# Mutating an antibody Fv against a Bacillus DUF952 domain-containing protein

Target sequence: MITKVIIKRNWEIAKVNGEINEASLKEEGFIHCSFLKQALKVAEKHFSHEEDVLLLTIDPSLIKAEIKYELASNGQEYPHVYGVIHIDAIVDVTSLRSR

Starting Fv, numbered sequentially along each chain: VH: EVQLVESGAEVKKPGASVKVSCKASGYNANNFDITWVRQAPGQGLEWMGWISLRSGKTNYAQRLQGRVTMTTDTSTSTAYMELRSLRSDDTAVYYCARLIKFTGEGSSFFFDPWGQGTLVTVSS VL: DIQMTQSPSSLSASVGDRVTITCRASQSINEALNWYQQKPGKAPKLLISAYGILRSGVPSRFSGSGSGTDFTLTISSLQPDDFATYYCQQSKRFPATFGQGTKLEIK

A model of the two together, with the target as the first chain:
Amino acid sequence: MITKVIIKRNWEIAKVNGEINEASLKEEGFIHCSFLKQALKVAEKHFSHEEDVLLLTIDPSLIKAEIKYELASNGQEYPHVYGVIHIDAIVDVTSLRSR
Amino acid sequence: EVQLVESGAEVKKPGASVKVSCKASGYNANNFDITWVRQAPGQGLEWMGWISLRSGKTNYAQRLQGRVTMTTDTSTSTAYMELRSLRSDDTAVYYCARLIKFTGEGSSFFFDPWGQGTLVTVSS
Amino acid sequence: DIQMTQSPSSLSASVGDRVTITCRASQSINEALNWYQQKPGKAPKLLISAYGILRSGVPSRFSGSGSGTDFTLTISSLQPDDFATYYCQQSKRFPATFGQGTKLEIK
Repeated sequence: MITKVIIKRNWEIAKVNGEINEASLKEEGFIHCSFLKQALKVAEKHFSHEEDVLLLTIDPSLIKAEIKYELASNGQEYPHVYGVIHIDAIVDVTSLRSR
Repeated sequence: EVQLVESGAEVKKPGASVKVSCKASGYNANNFDITWVRQAPGQGLEWMGWISLRSGKTNYAQRLQGRVTMTTDTSTSTAYMELRSLRSDDTAVYYCARLIKFTGEGSSFFFDPWGQGTLVTVSS
Repeated sequence: DIQMTQSPSSLSASVGDRVTITCRASQSINEALNWYQQKPGKAPKLLISAYGILRSGVPSRFSGSGSGTDFTLTISSLQPDDFATYYCQQSKRFPATFGQGTKLEIK
């Protein structure tokens, strides 16, 4: 399993649409995911101002798009999904922050 | 919603075998990994092993190797645990649970949700 | 195999008390530790997963801390619903191993 940090509002939209489709897909060509340890740092660094932050657990075998494990500027590999993530690939949802 | 429902309580004699079922329901239930944990009366939790519903791959606790067999029926999204050559100290509640395994940096796992448990009583 | 030792084995406390339960691993497990709650006649319930992540629906009075070999479950203000047996589980590698449990009783 891999993970994704997401704000609750965007997860609710994804459930209605049947898929996660983020601006990064158009702007960068892929959706940002993380390994479990990375997710906590992502939530602290990039989501510190958000009130409702969720951790999605994702089964990569249920993602139809290509997944690349690519090196970021911090020297760590991150899972990048080159397409939408169908909500069927989400196997667990938990709250990291609720304000 | 993910749910695991186990088969009913059983009473066995020493030397017999028992086969407990665990029916998974929820979206993509056939992709679940199922783990088994037992608890003797008044005692703690003992991990027994896991099986992938998708692949049938197994991983057994070394203490039980040779006595335990885990199998699947993908048409019913059901996992089975069979324990052979039963002894009185095999008397326990047998739980199944969904196993979530993370990969990559800082890998981990957890068991959630759990079945309701199956009491197996082994008495002469 | 990684052995897990819980302390104390039992604990009496009053509603409103701050309660701590400790768990020690025989070797470093980094932050790969889970906490389960079990009430009599019921299956264990996952409270906290690795890295101290609180499961959905679990009250915020529960928290997990620690790294390496020494870990703590804290209940900041004990409520009547919290009287149960608590188990830690190392989740770094198989075989999965549990602490012996801590029975939390009303005083």

Every structure and every effect on binding here is a computed prediction, not a measurement.

## CDR-H3 and CDR-L2

Say we engineer heavy-chain Gly106 to Met, heavy-chain Phe110 to Lys and light-chain Arg55 to Tyr. Gain, loss, or no real change in binding?

Prediction: A large loss, with no reliable placement on the target. Gly106 and Phe110 make only glancing contact, whereas Arg55 forms a salt bridge with target Asp92. Neutral tyrosine cannot replace that charge, a plausible cause.

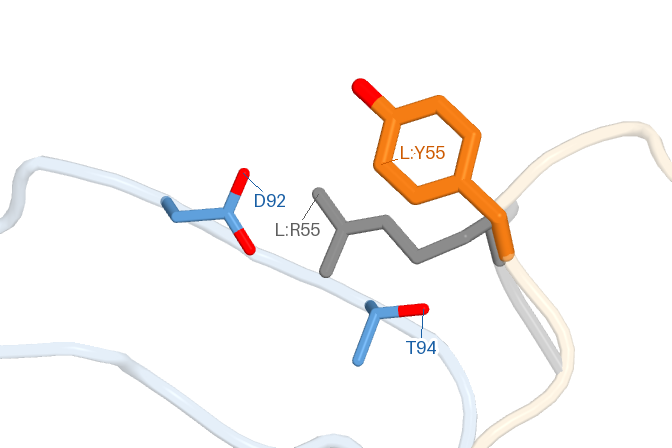
Light-chain Arg55 to Tyr, overlaid on the earlier pose near target Asp92 and Thr94, with the old side chain gray, the new orange and target residues blue. In every panel, a dashed line is a polar contact in that particular model; the description keeps to bonds found in a majority of the models.

If I introduce heavy-chain Phe102 to Gly and light-chain Tyr51 to Phe, does binding go down?

Prediction: Yes, sharply, and the pose becomes uncertain. Phe102 rests against target Met1, Thr3, Leu36 and Thr57, and Tyr51 against target Leu36, Lys37 and Leu40. Losing a whole ring probably costs more than losing a hydroxyl.

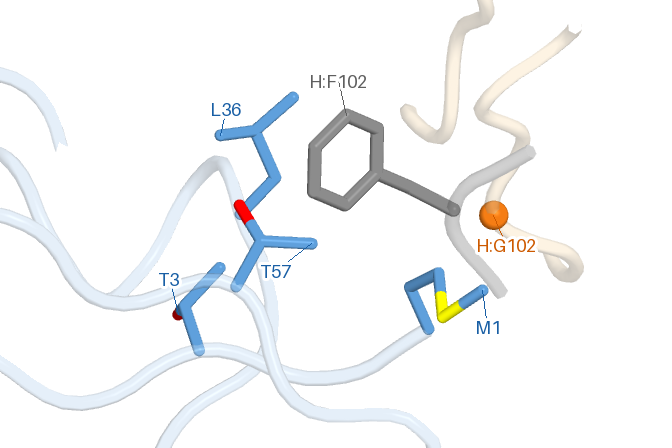
Heavy-chain Phe102 to Gly, overlaid on the earlier pose near target Met1, Thr3, Leu36 and Thr57.

Where does a candidate with heavy-chain Asn28 to Arg, heavy-chain Phe102 to Val and light-chain Tyr51 to Arg land relative to the incumbent?

Prediction: Far below it, without a dependable pose. Asn28 touches target Leu62 and hydrogen-bonds to the target Asp88 backbone, a fit arginine may be too long for. Valine covers less than Phe102, and Arg51 would bring positive charge near target Lys37.

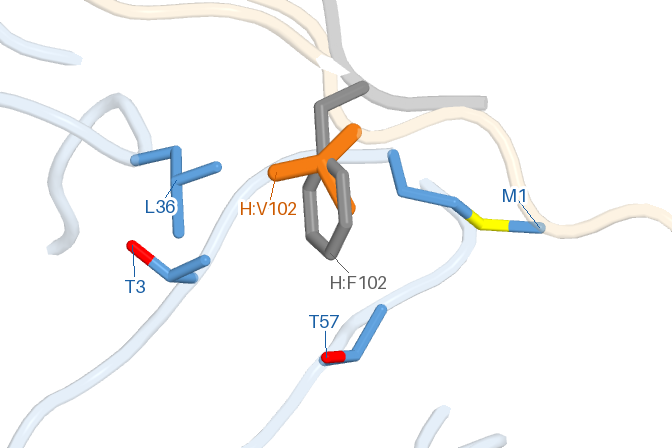
Heavy-chain Phe102 to Val, overlaid on the earlier pose near target Met1, Thr3, Leu36 and Thr57.

## The heavy-chain loops and their neighbors

Say we engineer heavy-chain Asn28 to Thr and Phe110 to Glu. Gain, loss, or no real change?

Prediction: A large loss. Thr28 only grazes target Asp88 and Val91, giving up the hydrogen bond, while Glu110 sets a negative charge beside target Asp92. Either could be responsible.

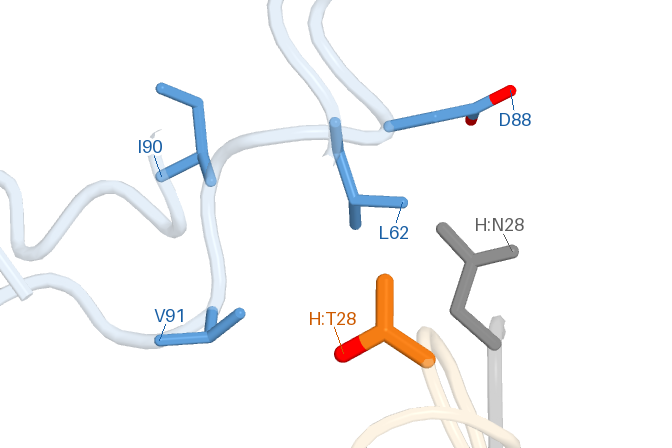
Heavy-chain Asn28 to Thr, with target Leu62, Asp88, Ile90 and Val91.

If I introduce heavy-chain Arg54 to Ala, Phe102 to Asp and Thr103 to Ile, does binding go down?

Prediction: Yes, steeply, leaving no trustworthy pose. Alanine cannot keep Arg54's hydrogen bond to target Ser61, and Thr103 bonds to target Met1 backbone to backbone. The likeliest problem is charged aspartate on the largely nonpolar patch under Phe102.

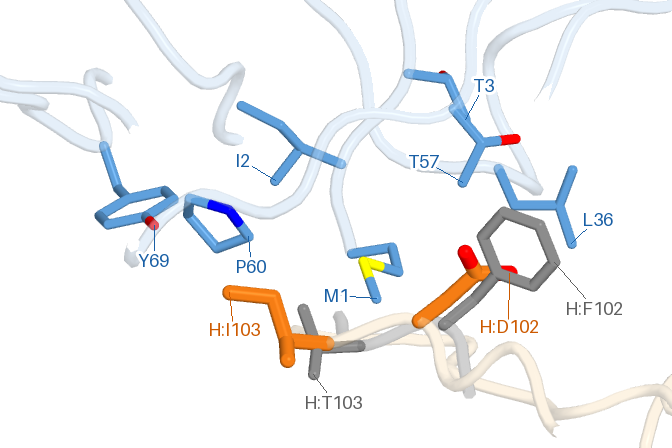
Heavy-chain Phe102 to Asp and Thr103 to Ile, with target residues including Met1, Thr3, Leu36 and Thr57.

Where does a candidate with heavy-chain Tyr27 to Ser and Gly104 to Glu land?

Prediction: On par with the incumbent, which stays. Tyr27's packing and hydrogen bond with target Asp88 disappear, as does Gly104's faint touch on target Phe35. CDR-H3 loses its backbone bonds to target Met1, but heavy-chain Ile100 and Phe110 settle against target Val91 and Asp92, perhaps compensating.

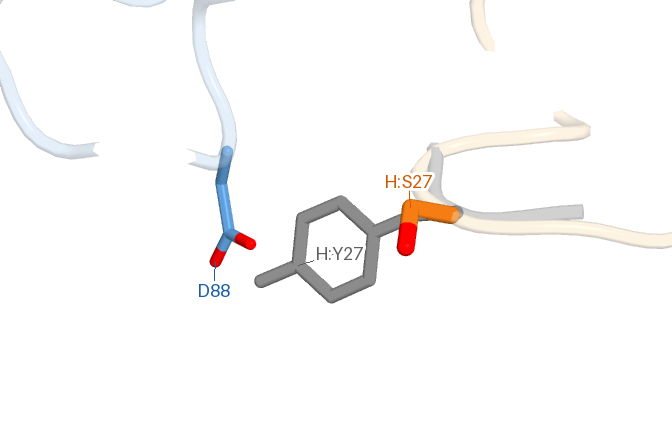
Heavy-chain Tyr27 to Ser, with target Asp88.

Say we engineer heavy-chain Phe102 to Ile and Gly104 to Ser. Gain, loss, or no real change?

Prediction: A large loss, with the placement in doubt. Position 104 has just accepted glutamate, so suspicion falls on 102. Isoleucine is hydrophobic too, which suggests that the patch around target Met1 and Leu36 needs the ring's breadth.

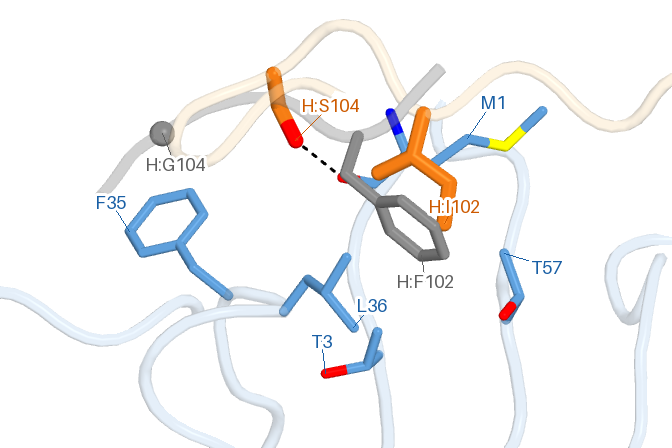
Heavy-chain Phe102 to Ile and Gly104 to Ser, with target Met1, Thr3, Phe35, Leu36 and Thr57.

If I introduce heavy-chain Tyr27 to Leu, heavy-chain Arg54 to Asn and light-chain Leu54 to Phe, does binding go down?

Prediction: No, it holds steady, and the incumbent stays. The heavy-chain hydrogen bonds to target Asp88 and Ser61 from these positions are lost. Light-chain Phe54 keeps a backbone bond to target Thr94 and leans on target Arg97, possibly offsetting them.

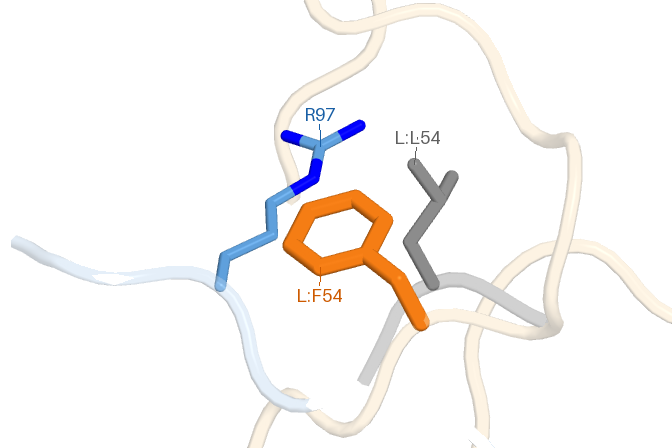
Light-chain Leu54 to Phe, with target Arg97.

## Around target Asp92 and the Leu36 helix

Where does a candidate with heavy-chain Asn31 to Tyr, Arg98 to Val and Glu105 to Leu land?

Prediction: Far below the incumbent, with no credible pose. Asn31 only skims target Asp59 and Leu62, and Glu105 lies against target Lys37. Arg98 forms a salt bridge with target Asp92 and hydrogen-bonds to the target Val91 backbone. Valine can do neither, making it the leading suspect.

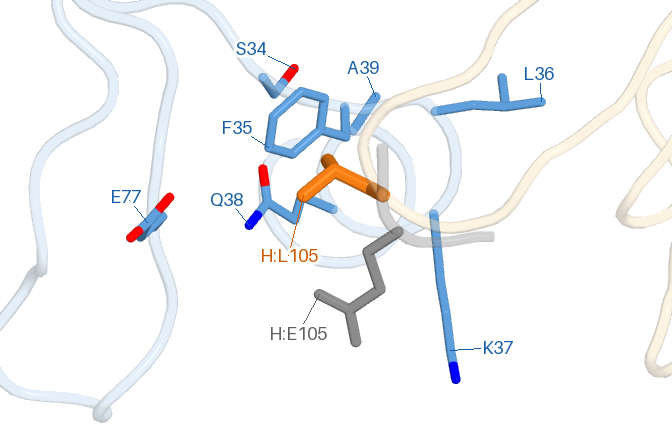
Heavy-chain Glu105 to Leu, overlaid on the earlier pose near target residues including Phe35, Leu36 and Lys37.

Say we engineer light-chain Tyr51 to His and Arg55 to Ile. Gain, loss, or no real change?

Prediction: A large loss, and the docking is unresolved. Histidine offers a smaller, more polar ring to target Leu36 and Leu40, and isoleucine cannot pair with target Asp92. Both may contribute.

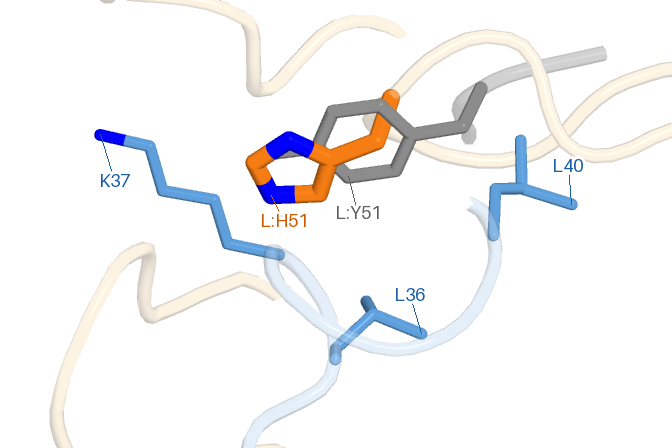
Light-chain Tyr51 to His, with target Leu36, Lys37 and Leu40.

If I introduce heavy-chain Tyr27 to His, heavy-chain Arg98 to Trp and light-chain Ala50 to Ile, does binding go down?

Prediction: Yes, heavily, and no firm pose emerges. Tyr27's contact with target Asp88 has already looked dispensable. More likely culprits are the loss of Arg98's salt bridge and added bulk where Ala50 brushes target Leu36.

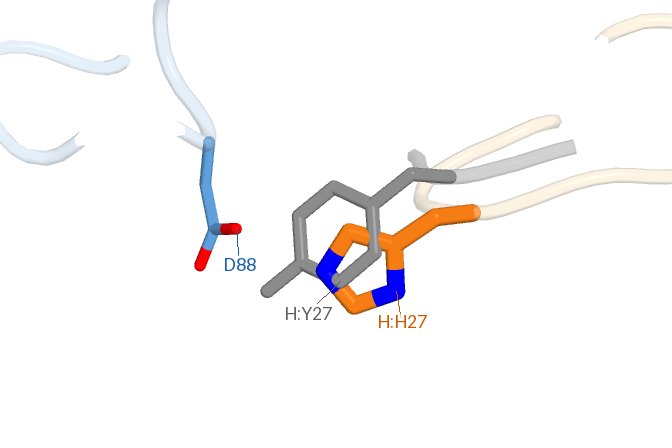
Heavy-chain Tyr27 to His, overlaid on the earlier pose near target Asp88.

## The target's Val91–Leu96 strand and N-terminus

Where does a candidate with heavy-chain Arg54 to Lys and light-chain Ser56 to Asn land?

Prediction: Above the incumbent, and both mutations carry forward. Lys54 retains only a faint contact with target Ser61. Ser56 hydrogen-bonded to target Thr94; Asn56 rests against it and bonds to the backbone of target Val93 and Ser95, while light-chain Arg55 gains a bond to Thr94. An amide, both donor and acceptor, suits an exposed strand backbone and probably explains the gain, though the mutations are not tested separately.

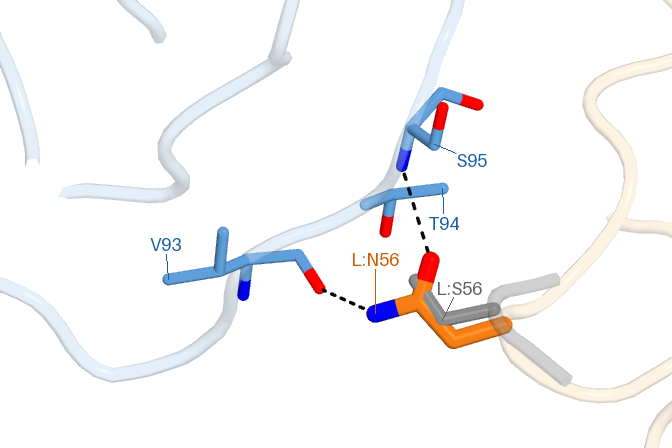
Light-chain Ser56 to Asn, with target Val93, Thr94 and Ser95.

Say we engineer heavy-chain Lys101 to Trp and light-chain Ala50 to Tyr. Gain, loss, or no real change?

Prediction: A large loss, with no reliable placement. Lys101 meets target Met1 through its backbone, which tryptophan could also do, so the contacts offer no clear explanation. Crowding is possible there or at position 50, beside target Leu36.

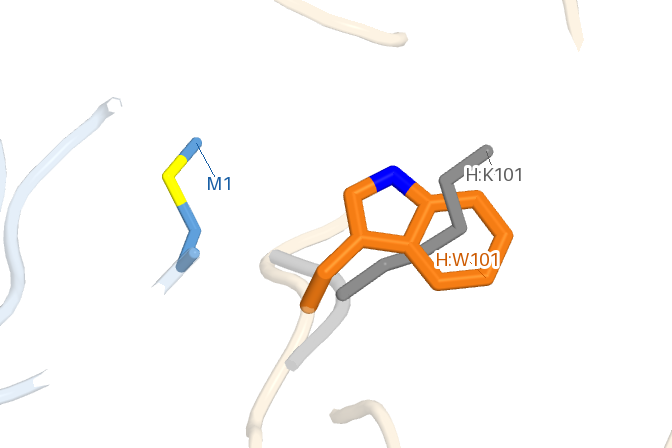
Heavy-chain Lys101 to Trp, overlaid on the earlier pose near target Met1.

If I introduce heavy-chain Asn28 to His, Ile100 to His and Phe102 to Asn, does binding go down?

Prediction: Yes, sharply, and the pose is uncertain. Ile100 and Phe102 both cover target Met1, and polar replacements presumably suit its greasy side chain poorly. His28 may also forfeit the bond to the target Asp88 backbone.

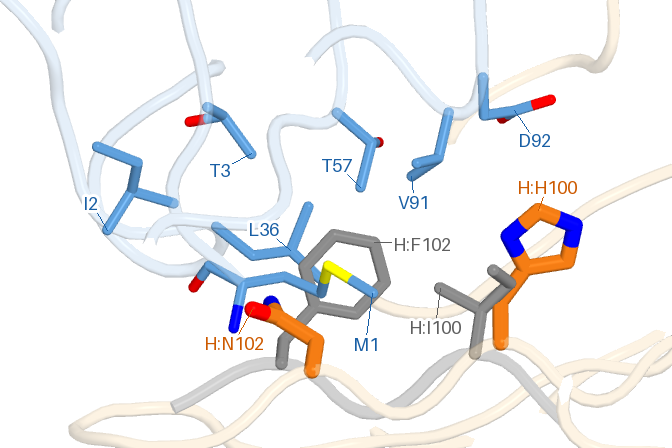
Heavy-chain Phe102 to Asn and Ile100 to His, with target residues including Met1, Thr3, Leu36 and Thr57.

Where does a candidate with heavy-chain Tyr27 to Ser, heavy-chain Gly104 to Pro and light-chain Leu54 to Ile land?

Prediction: Above the incumbent, and all three mutations carry forward. Ser27 lets go of target Asp88, and Ile54, like leucine, only grazes target Thr94 and Ser95. Pro104 now sits against target Phe35, and heavy-chain Thr103 adds a hydrogen bond to the target Met1 backbone. Proline plausibly helps by stiffening the loop and meeting an aromatic ring, though its effect is not isolated.

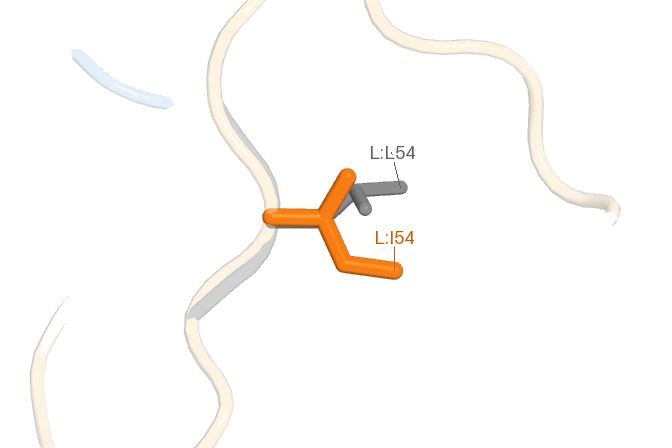
Light-chain Leu54 to Ile, with no target residue close enough to be drawn.

Say we engineer heavy-chain Asn28 to Thr, light-chain Ile53 to Ser and light-chain Arg55 to Pro. Gain, loss, or no real change?

Prediction: A large loss, without a dependable pose. Serine gives up Ile53's hydrophobic cover of target Leu40 and Leu96, proline cannot make Arg55's bonds to target Asp92 and Thr94, and threonine puts Asn28's hydrogen bond at risk. Any could matter.

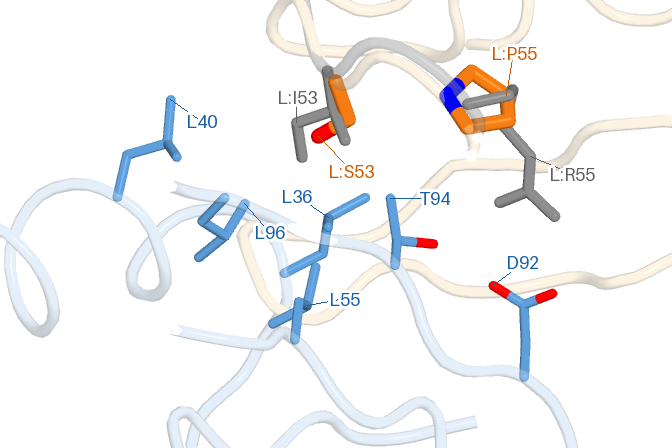
Light-chain Ile53 to Ser and Arg55 to Pro, overlaid on the earlier pose near target residues including Leu40, Asp92, Thr94 and Leu96.

If I introduce light-chain Arg55 to His and Asn56 to Ser, does binding go down?

Prediction: Yes, it drops. His55 lies against target Thr94 but loses the salt bridge to target Asp92, and Ser56 lacks asparagine's bonds to the strand backbone. Light-chain Ile53 also slips off target Leu40. The weakened hold on the strand likely explains the decline.

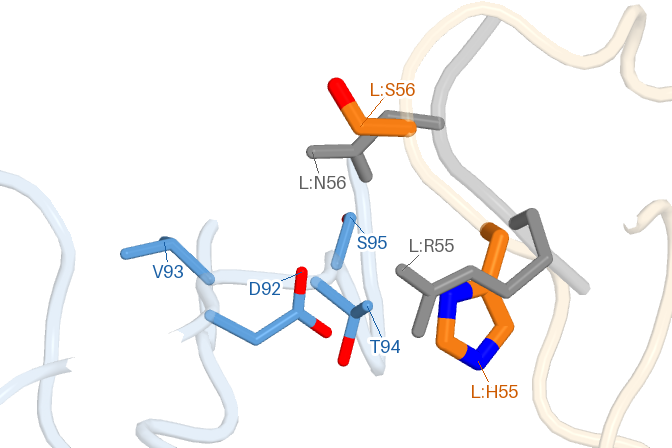
Light-chain Asn56 to Ser and Arg55 to His, with target Asp92, Val93, Thr94 and Ser95.

## What this target wants

The best design carries heavy-chain Tyr27 to Ser, Arg54 to Lys and Gly104 to Pro, plus light-chain Leu54 to Ile and Ser56 to Asn. It is predicted to bind far better than the start, with a confidently modelled interface.

Its sequence: VH: EVQLVESGAEVKKPGASVKVSCKASGSNANNFDITWVRQAPGQGLEWMGWISLKSGKTNYAQRLQGRVTMTTDTSTSTAYMELRSLRSDDTAVYYCARLIKFTPEGSSFFFDPWGQGTLVTVSS VL: DIQMTQSPSSLSASVGDRVTITCRASQSINEALNWYQQKPGKAPKLLISAYGIIRNGVPSRFSGSGSGTDFTLTISSLQPDDFATYYCQQSKRFPATFGQGTKLEIK

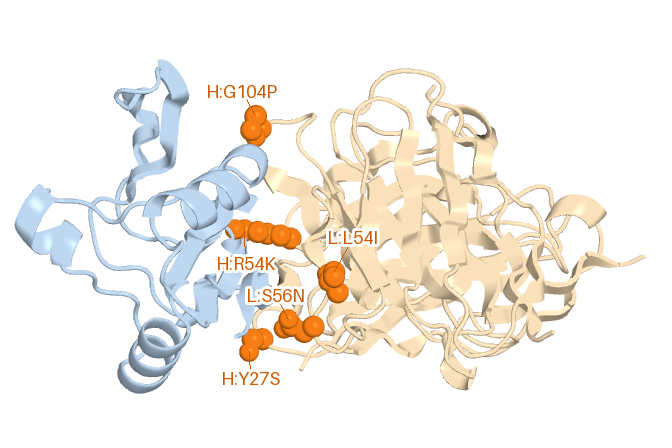
The final complex, with the target pale blue, the binder pale orange and side chains that differ from the start as orange spheres.

Because mutations always come in groups, each position's role is an inference. The predictions favor arginines at heavy-chain 98 and light-chain 55 to pair with target Asp92, and asparagines at heavy-chain 28 and light-chain 56 to hydrogen-bond to target backbone.

They also favor hydrophobic cover: heavy-chain Phe102 and Ile100 around target Met1, heavy-chain Pro104 against target Phe35, light-chain Tyr51 along target Leu36 and Lys37, and light-chain Ile53 over target Leu40 and Leu96. Heavy-chain 27 and both positions 54 appear tolerant.

The predictions argue against shrinking Phe102 or making it polar, replacing either arginine, adding negative charge near target Asp92, and enlarging light-chain Ala50.